# Design review: a minibinder for a DUF4251 domain-containing protein

The binder covers a largely hydrophobic surface on a DUF4251 domain-containing protein from Bacteroidales. This surface runs from the target's N-terminal strand, across neighbouring strands bordered by arginines, to the end of a short helix and the loop that follows it.

Target sequence: MLIFCINIVASSQVIEEPIPKFAEKLLTLNKASSENNITNHGFRVLTSDELISLGYDEESLGNLIVGIGDSRITCKIQTNLTGRYVEKVIVGGVRYLNARYMADEYLTAGYTMDKEKSRGNEMIFVKQTDKYNYFAFIEFIVNPNMCMANATFKRVARK

Starting binder, 93 residues: SNENTVVVEIEGDVMKVTMRGVTFTYDKKKGEASLNISNKDLSKEEIKEVIKKMIEAIEIVMEILIMTMKDPKKLAELLELGEKVIKELKKLL

Folding the sequences together gives this model.
């Protein structure tokens, strides 16, 4: 059974900061802290039964958190096997964000676009810091009435 | 939990949509739709506005399913259900 509570006239956004700042914060957290973080943003965390209804394997549920925000924003958090840290963050349904400024948010956050690897409906952004290489992947999903995007964020330690 | 919230419930081939004491239920197996209005204070114009908001909420749910559904076969089935419910709701406008 799936239950969705949609507030039609809500003006609030579950992600009020730039998407890269939101995702990069989650990449610093363990499983429990990341779940608390998105709950404090207003995401509803899906139950194990809901995840199974969406087609996820029982074996993967220990390393997965899926949140549904107000309206259309989703957040999927994947952790390492022990849940000690977040490995990947996927922010979906970004059509409520101004698509005109989406790339500007990444550039302002210190990312640069990899023009050679970016093609079709996919953009690839990279950011290097002293400790980590950050990767952001934006995939556009086009349908007749709208453009939606999934934004995937990962980081890899430098050494 | 408030008058601007649409609750969409999906179990098997049944979708139930509730807002402001208006409940629309569609059973895909039976091809049957029903409308129940428990809020006696709603005018005919207000009921039509609720139906329009139900349609909008279902469209939002279908987008959430596109972003979160793992199984493409189940996704296709749920999108078909949503489209049929929208078509039935539009008949009430």
């Amino acid at each position: 059974m799936l239950i969705f509570c949609i507030n039609i006239v809500a003006s609030s956004q579950v992600i009020e900061e730039p998407i890269p700042k939101f995702a990069e914060k989650l990449l610093t957290l363990n499983k429990a802290s990341s779940e608390n973080n998105i709950t404090n943003h207003g995401f509803r965390v899906l139950t194990s039964d809901e995840l199974i209804s969406l087609g996820y394997d029982e074996e993967s549920l220990g390393n997965l958190i899926v949140g549904i925000g107000d309206s259309r924003i989703t957040c999927k958090i994947q952790t390492n096997l022990t849940g000690r840290y977040v490995e990947k963050v996927i922010v979906g349904g970004v059509r409520y964000l101004n698509a005109r400024y989406m790339a500007d948010e990444y550039l302002t956050a210190g990312y640069t676009m990899d023009k050679e690897k970016s093609r079709g409906n996919e953009m690839i952004f990279v950011k290097q810091t002293d400790k980590y290489n950050y990767f952001a992947f934006i995939e556009f999903i086009v349908n007749p009435n709208m453009c939606m995007a999934n934004a995937t964020f990962k980081r890899v330690a430098r050494k | 939990s408030n008058e601007n919230t649409v609750v969409v419930e999906i179990e098997g081939d049944v979708m139930k949509v509730t807002m402001r004491g208006v409940t629309f239920t569609y059973d895909k197996k039976k091809g049957e739709a029903s409308l129940n209005i428990s809020n006696k204070d709603l005018s005919k114009e207000e009921i039509k506005e609720v139906i329009k908001k139900m349609i909008e909420a279902i469209e939002i749910v279908m987008e959430i399913l596109i972003m979160t559904m793992k199984d493409p076969k189940k996704l296709a089935e749920l999108l078909e259900l949503g489209e049929k419910v929208i078509k039935e709701l539009k008949k009430l406008l």

In the starting design, the binder's first strand pairs with the backbone of target L2, F4, I6 and I8. Its first helix lies over target F4, I6 and I68 and forms salt bridges with R72 and R95, while the loop after that helix meets target L54, G55 and Y56.

All structures and binding outcomes here are computed predictions, and none comes from an assay. Each mutant is built on and compared with the parent sequence, meaning the best design up to that point.

## The end of the first helix and the adjoining loop

With M67->N, predicted binding is far stronger. The methionine, late in the binder's first helix, rests against target G92, G93, I141 and M148. Asparagine keeps only the G92 contact but adds a hydrogen bond to target N150, which suggests that a short polar partner suits this spot better than broad nonpolar coverage. N67 is carried forward.

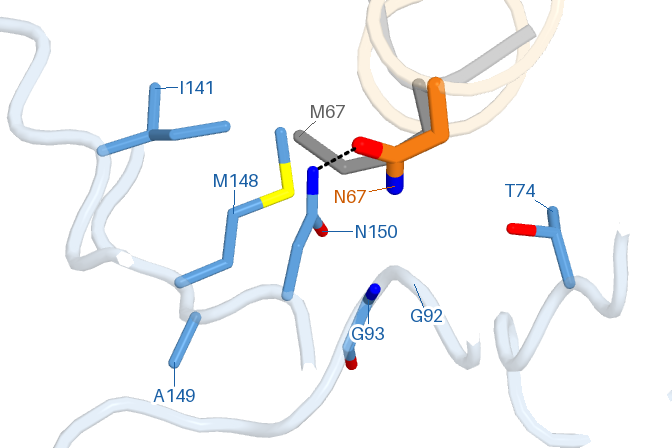
Binder M67->N, with the old side chain in gray, the new one in orange and target residues, including G92, M148 and N150, in blue. These views use one predicted model apiece and draw its polar contacts as dashes; the description keeps to bonds found in a majority of the models.

The neighbouring substitution T68->I is predicted to boost binding. Threonine touches target V66 and T74, and its backbone hydrogen bonds to target Y56. Isoleucine preserves these interactions and also reaches target L54 and I68, probably filling a hydrophobic patch where a hydroxyl has little to offer. Nearby, binder E63 trades its contact with target M148 for packing against R72. The substitution joins the parent sequence.

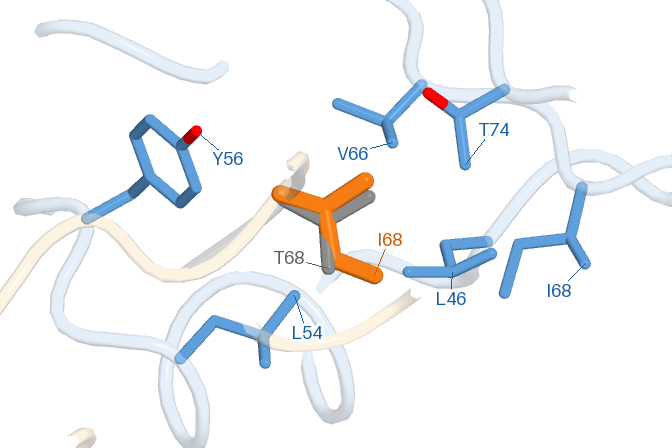
Binder T68->I among target L54, Y56, V66, I68 and T74.

In the loop, D71->F ranks worse and is set aside. Aspartate makes a backbone hydrogen bond with target L54, whereas phenylalanine lies against target L54, G55 and Y56 without that bond. Binder K70 also loses its backbone bond to L54 and its contact with G55. The added aromatic surface apparently does not repay the disturbed backbone pairing.

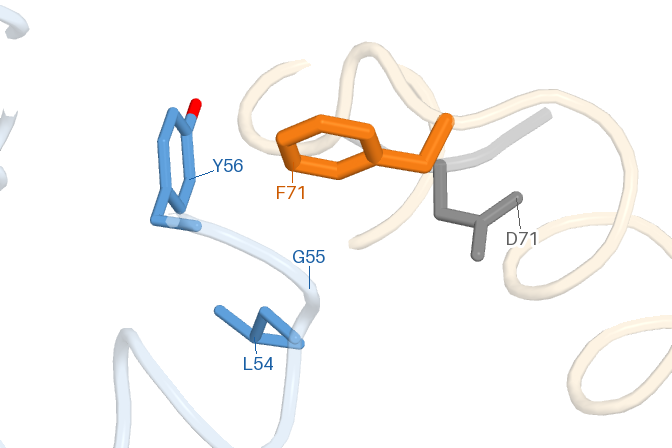
Binder D71->F beside target L54, G55 and Y56.

M69->L, in the same loop, reduces predicted binding, so methionine stays. Both side chains are hydrophobic and both touch target L54, leaving the difference unexplained by the contacts.

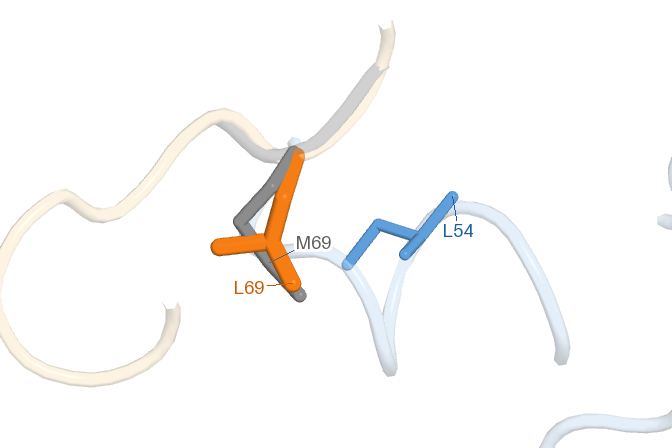
Binder M69->L next to target L54.

## The middle of the first helix

The mutant A57->Y/I60->D ranks far worse and is dropped. In the parent sequence, both binder residues sit against target I6, and I60 also touches R72. Tyrosine instead meets target I8 and A10, while aspartate forms a salt bridge with R72 and leaves I6. Binder V6, K53 and E56 all lose contact with target I8. Disrupted hydrophobic packing along the target strand likely outweighs the new charge pair, although the two effects cannot be separated.

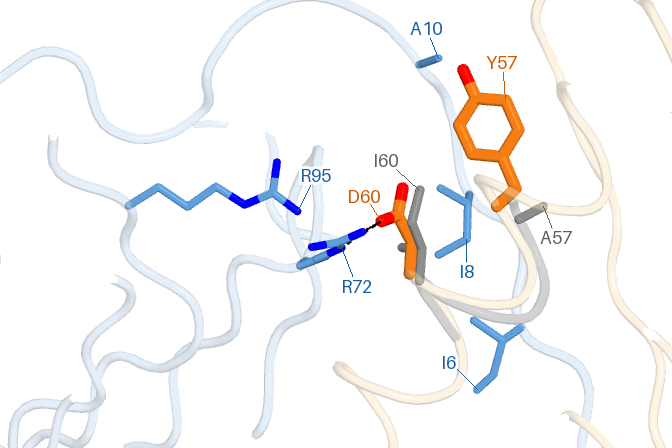
Binder A57->Y/I60->D with target I6, I8, A10, R72 and R95.

Predicted binding is weaker with I64->Y, which is not kept. Isoleucine nestles among target F4, I68, R72 and T74. Tyrosine retains those neighbours, adds target I6 and hydrogen bonds to the backbone of target G69 and R72. However, binder N67 loses its bond to target N150, so accommodating the ring may come at a cost further along the helix.

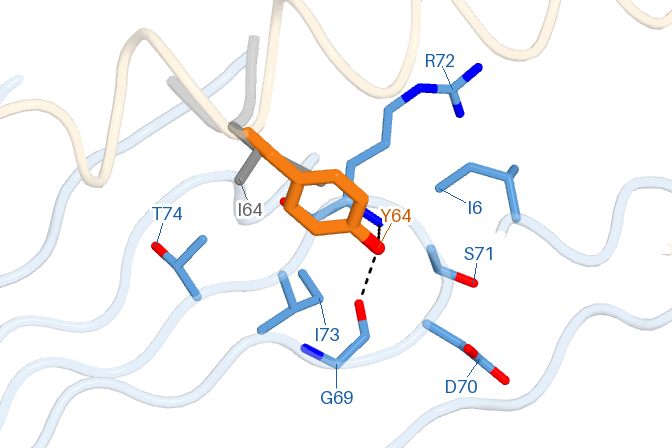
Binder I64->Y near target I6, G69, R72 and T74.

## The paired strand, the helix and the loop

I10->L leaves predicted binding essentially unchanged, and the parent sequence keeps isoleucine. This residue of the binder's first strand pairs with target L2 through its backbone, a bond either side chain allows. Leucine adds a contact with target F4 to no evident benefit.

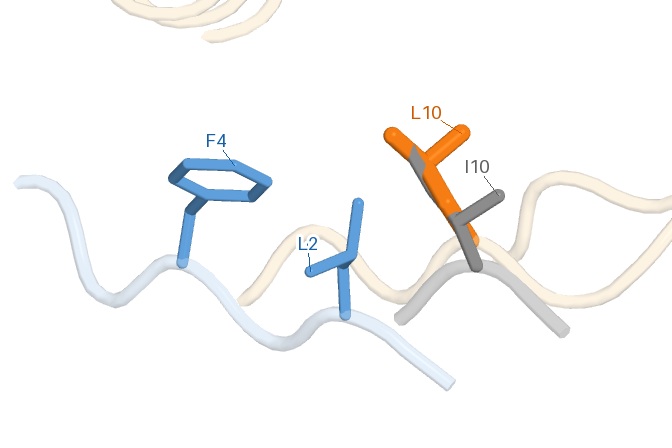
Binder I10->L alongside target L2 and F4.

Together, I10->R/K70->F are predicted to diminish binding, and neither is retained. Arginine preserves the backbone bond to target L2. Phenylalanine, like the lysine it replaces, bonds to the backbone of target L54 and touches G55 and Y56. Apart from a gained contact between binder N67 and target G92, the interface looks the same, and it offers no clear cause for the decline.

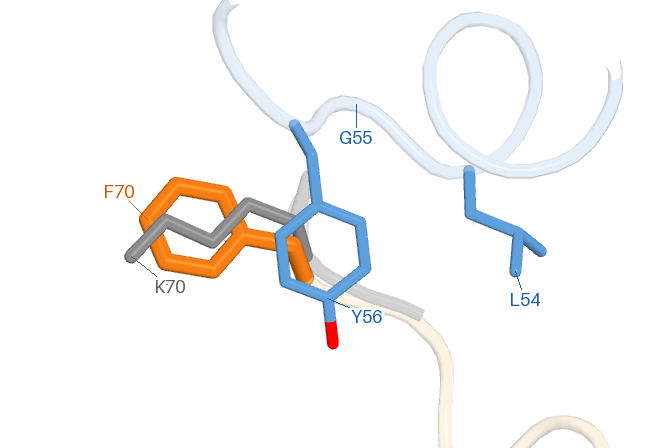
Binder K70->F, from the mutant I10->R/K70->F, with target L54, G55 and Y56.

For E63->D/M69->E, predicted binding is far weaker, and the parent sequence stands. The shorter aspartate on the helix still forms a salt bridge with target R72, and glutamate in the loop still touches target L54. Binder D71 loses its backbone bond to L54, while the backbone of binder N67 gains one to target K76. A charge placed against leucine may unsettle the loop, but the shortened acid at position 63 could also contribute.

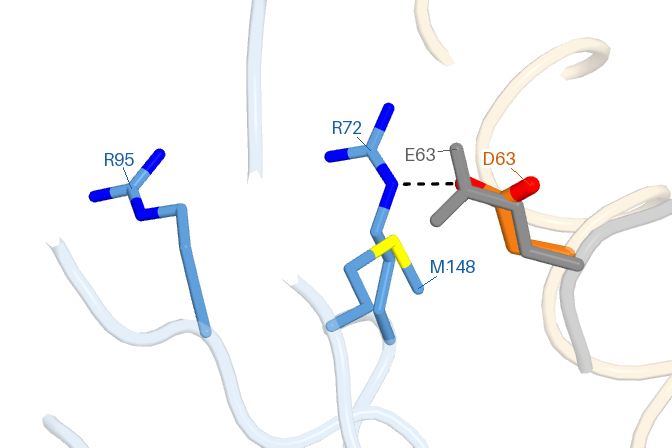
Binder E63->D, from the mutant E63->D/M69->E, near target R72, R95 and M148.

The mutant I10->L/A57->G ranks about level with the parent sequence and is not adopted. Leucine maintains the strand's bond to target L2. On the helix, glycine only grazes target I6 and I8, where alanine sits against I6. Binder E63 and I66 pick up contacts with target M146, and E63 with M148 as well. At least in this combination, the alanine methyl group seems dispensable.

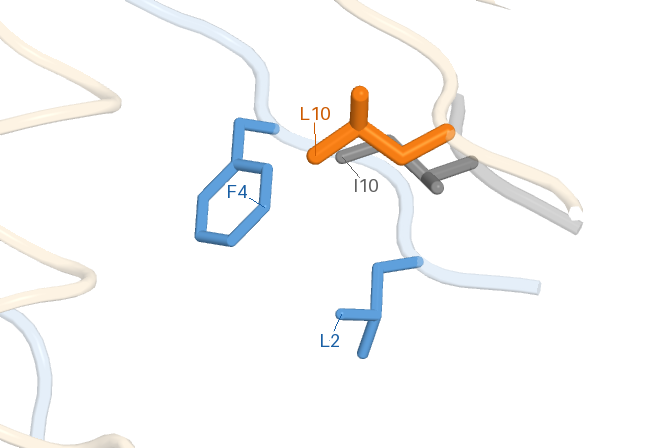
Binder I10->L, from the mutant I10->L/A57->G, beside target L2 and F4.

V8->W, in the middle of the binder's first strand, reduces predicted binding and is discarded. The backbone bond to target F4 survives, but tryptophan gains no new partner, and binder I64 loses its contact with F4. The large ring may disturb how the strand and helix close around that target side chain.

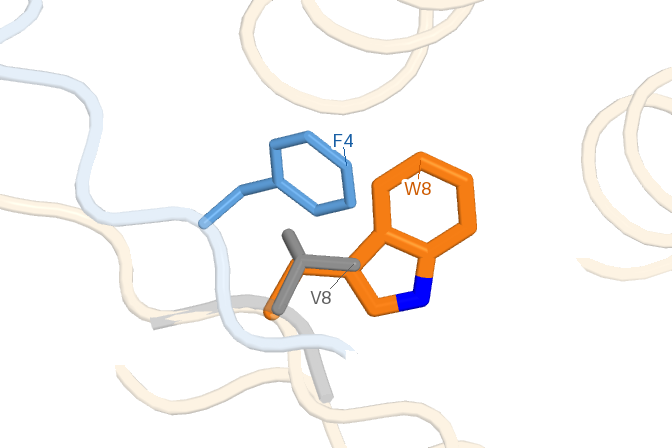
Binder V8->W opposite target F4.

## The helix face and its flanking contacts

The reversion N67->M ranks worse, so asparagine remains. Methionine recovers its contacts with target G92, G93, I141 and M148 but gives up the hydrogen bond to N150, and binder E63 no longer packs against target R72. The preference for asparagine therefore persists with isoleucine at binder position 68, supporting the inference that the polar bond matters.

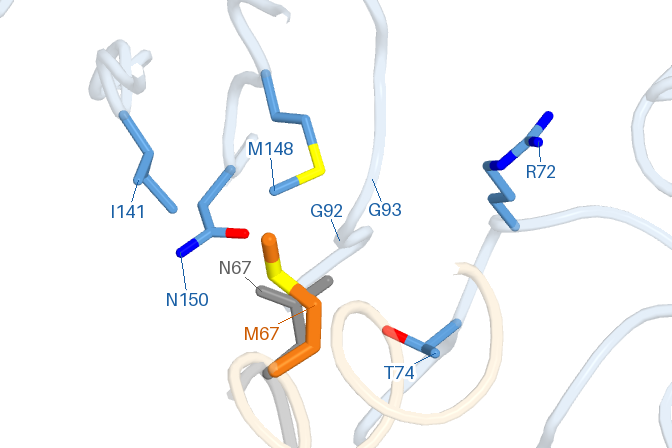
Binder N67->M among target G92, G93, I141, M148 and N150.

I64->F is predicted to diminish binding and is left out. Phenylalanine keeps the isoleucine's contacts with target F4, I68, R72 and T74 and extends to I6 and G69. Both aromatic residues tried here touch more of the target yet rank lower. Since phenylalanine has no hydroxyl and spares the bond to target N150, ring size or shape is the more plausible shared problem.

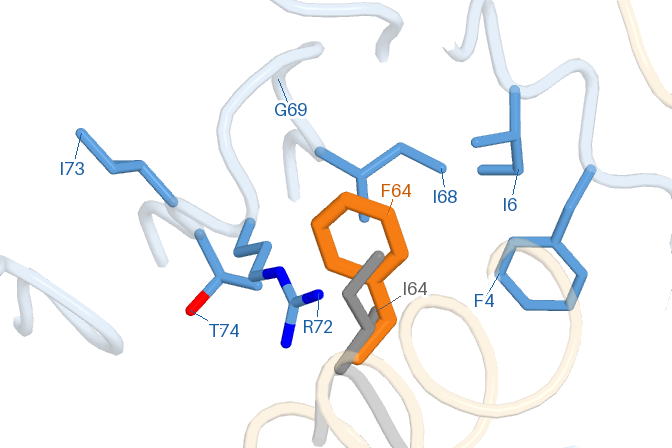
Binder I64->F surrounded by target F4, I6, I68, G69, R72 and T74.

With D71->M in the loop, predicted binding is weaker, and aspartate stays. Methionine touches target G55 but lacks the backbone bond to L54. As with phenylalanine, the new side chain seems to alter where the loop's backbone lies.

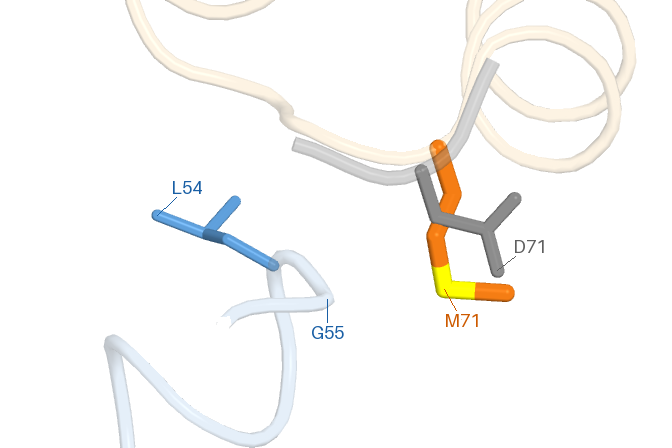
Binder D71->M next to target L54 and G55.

A57->W, on the first helix, ranks far worse and is rejected. Alanine fits against target I6, whereas tryptophan reaches to target I8 and S71. The backbone bonds from binder N4 to target I8 and from binder V6 to target I6 both disappear. The ring probably wedges the paired strands apart, a need for small size that also fits the mutants containing tyrosine and glycine here.

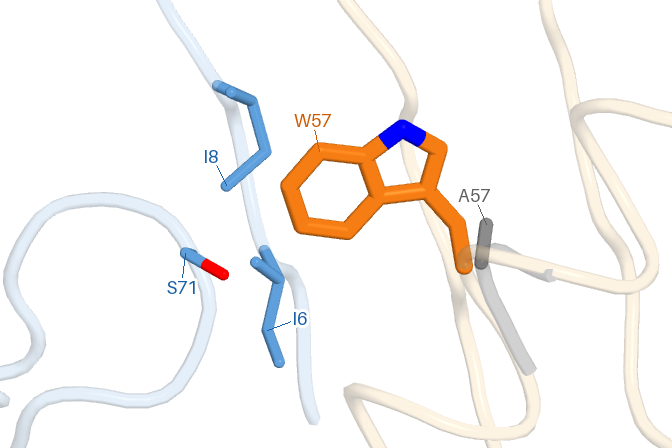
Binder A57->W with target I6, I8 and S71.

Predicted binding is reduced for E11->R/D71->N, and the parent sequence is unchanged. At the end of the binder strand, arginine touches target M1 just as glutamate does. In the loop, asparagine loses the backbone bond to target L54 and makes only a glancing contact with it. That loss recurs with every replacement of D71, even this similarly sized one, though a cost from the arginine cannot be excluded.

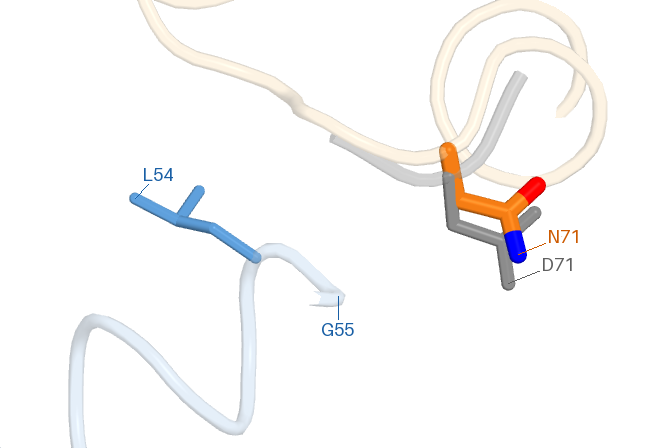
Binder D71->N, from the mutant E11->R/D71->N, beside target L54 and G55.

## The second helix and the rim of the interface

Predicted binding is improved by M69->S/L78->Y. In the loop, serine only skims target L54 and Y56, giving up methionine's packing against L54. On the binder's second helix, leucine scarcely reaches target L2, while tyrosine rests against it and hydrogen bonds to the backbone of target S53. Binder K74 also gains a bond to the backbone of target I52. These new anchors plausibly account for the gain, but neither substitution is tested alone. Both enter the parent sequence.

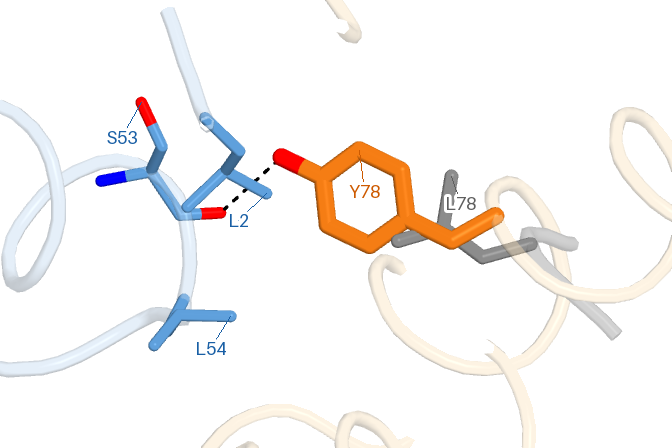
Binder L78->Y, from the mutant M69->S/L78->Y, with target L2, S53 and L54.

The mutant V6->Y/K70->F ranks worse and is not carried forward. On the strand, tyrosine keeps valine's backbone bond to target I6 and its contact with I8, and in the loop phenylalanine keeps lysine's interactions with target L54, G55 and Y56. Binder K74 gains a contact with target G55, but binder N4 loses its backbone bond to target I8. The strand end may loosen, although K70->F appears in another lower-ranked mutant and could share the responsibility.

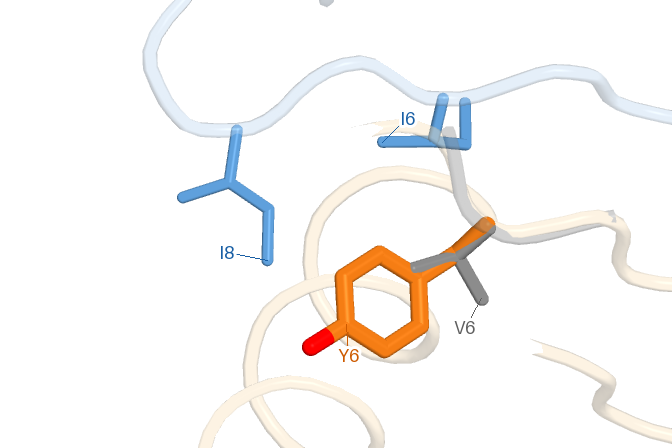
Binder V6->Y, from the mutant V6->Y/K70->F, against target I6 and I8.

## The whole interface

The best design carries M67->N/T68->I/M69->S/L78->Y. Its predicted binding is far stronger than that of the starting design, and its interface is modelled with confidence.

Final binder: SNENTVVVEIEGDVMKVTMRGVTFTYDKKKGEASLNISNKDLSKEEIKEVIKKMIEAIEIVMEILINISKDPKKLAEYLELGEKVIKELKKLL

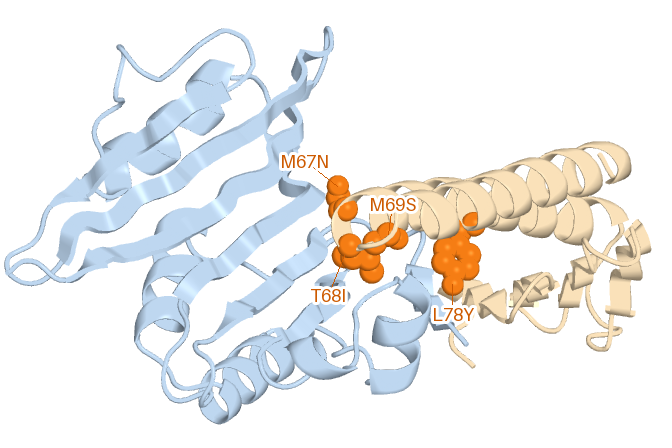
The final complex, with the target in pale blue, the binder in pale orange and the side chains of M67->N/T68->I/M69->S/L78->Y as orange spheres.

The predictions favor a binder whose N4, V6, V8 and I10 pair with the backbone of the target's N-terminal strand, while aliphatic I60, V61, I64 and L65 cover target F4 and I6. Along the same binder helix, they favor a small residue at 57, asparagine at 67 to meet target N150, and isoleucine at 68 for the hydrophobic patch around target L54 and V66. Binder E63 supplies an acidic partner for target R72 and R95.

Beyond that helix, the preferred design keeps K70 and D71, whose backbones bond to target L54. It also combines serine at 69 with tyrosine at 78, which reaches target L2 and S53, and these two are best kept together until tested separately.

The predictions disfavor large aromatics at binder positions 8, 57 and 64 and replacement of D71. Less certainly, because they appear only in combinations, they also disfavor aromatics at 6 and 70, acids at 60 and 69, a shorter acid at 63 and arginine at 10 or 11. On this surface, extra contact is not predicted to help when it costs the backbone hydrogen bonds of the strand or the loop.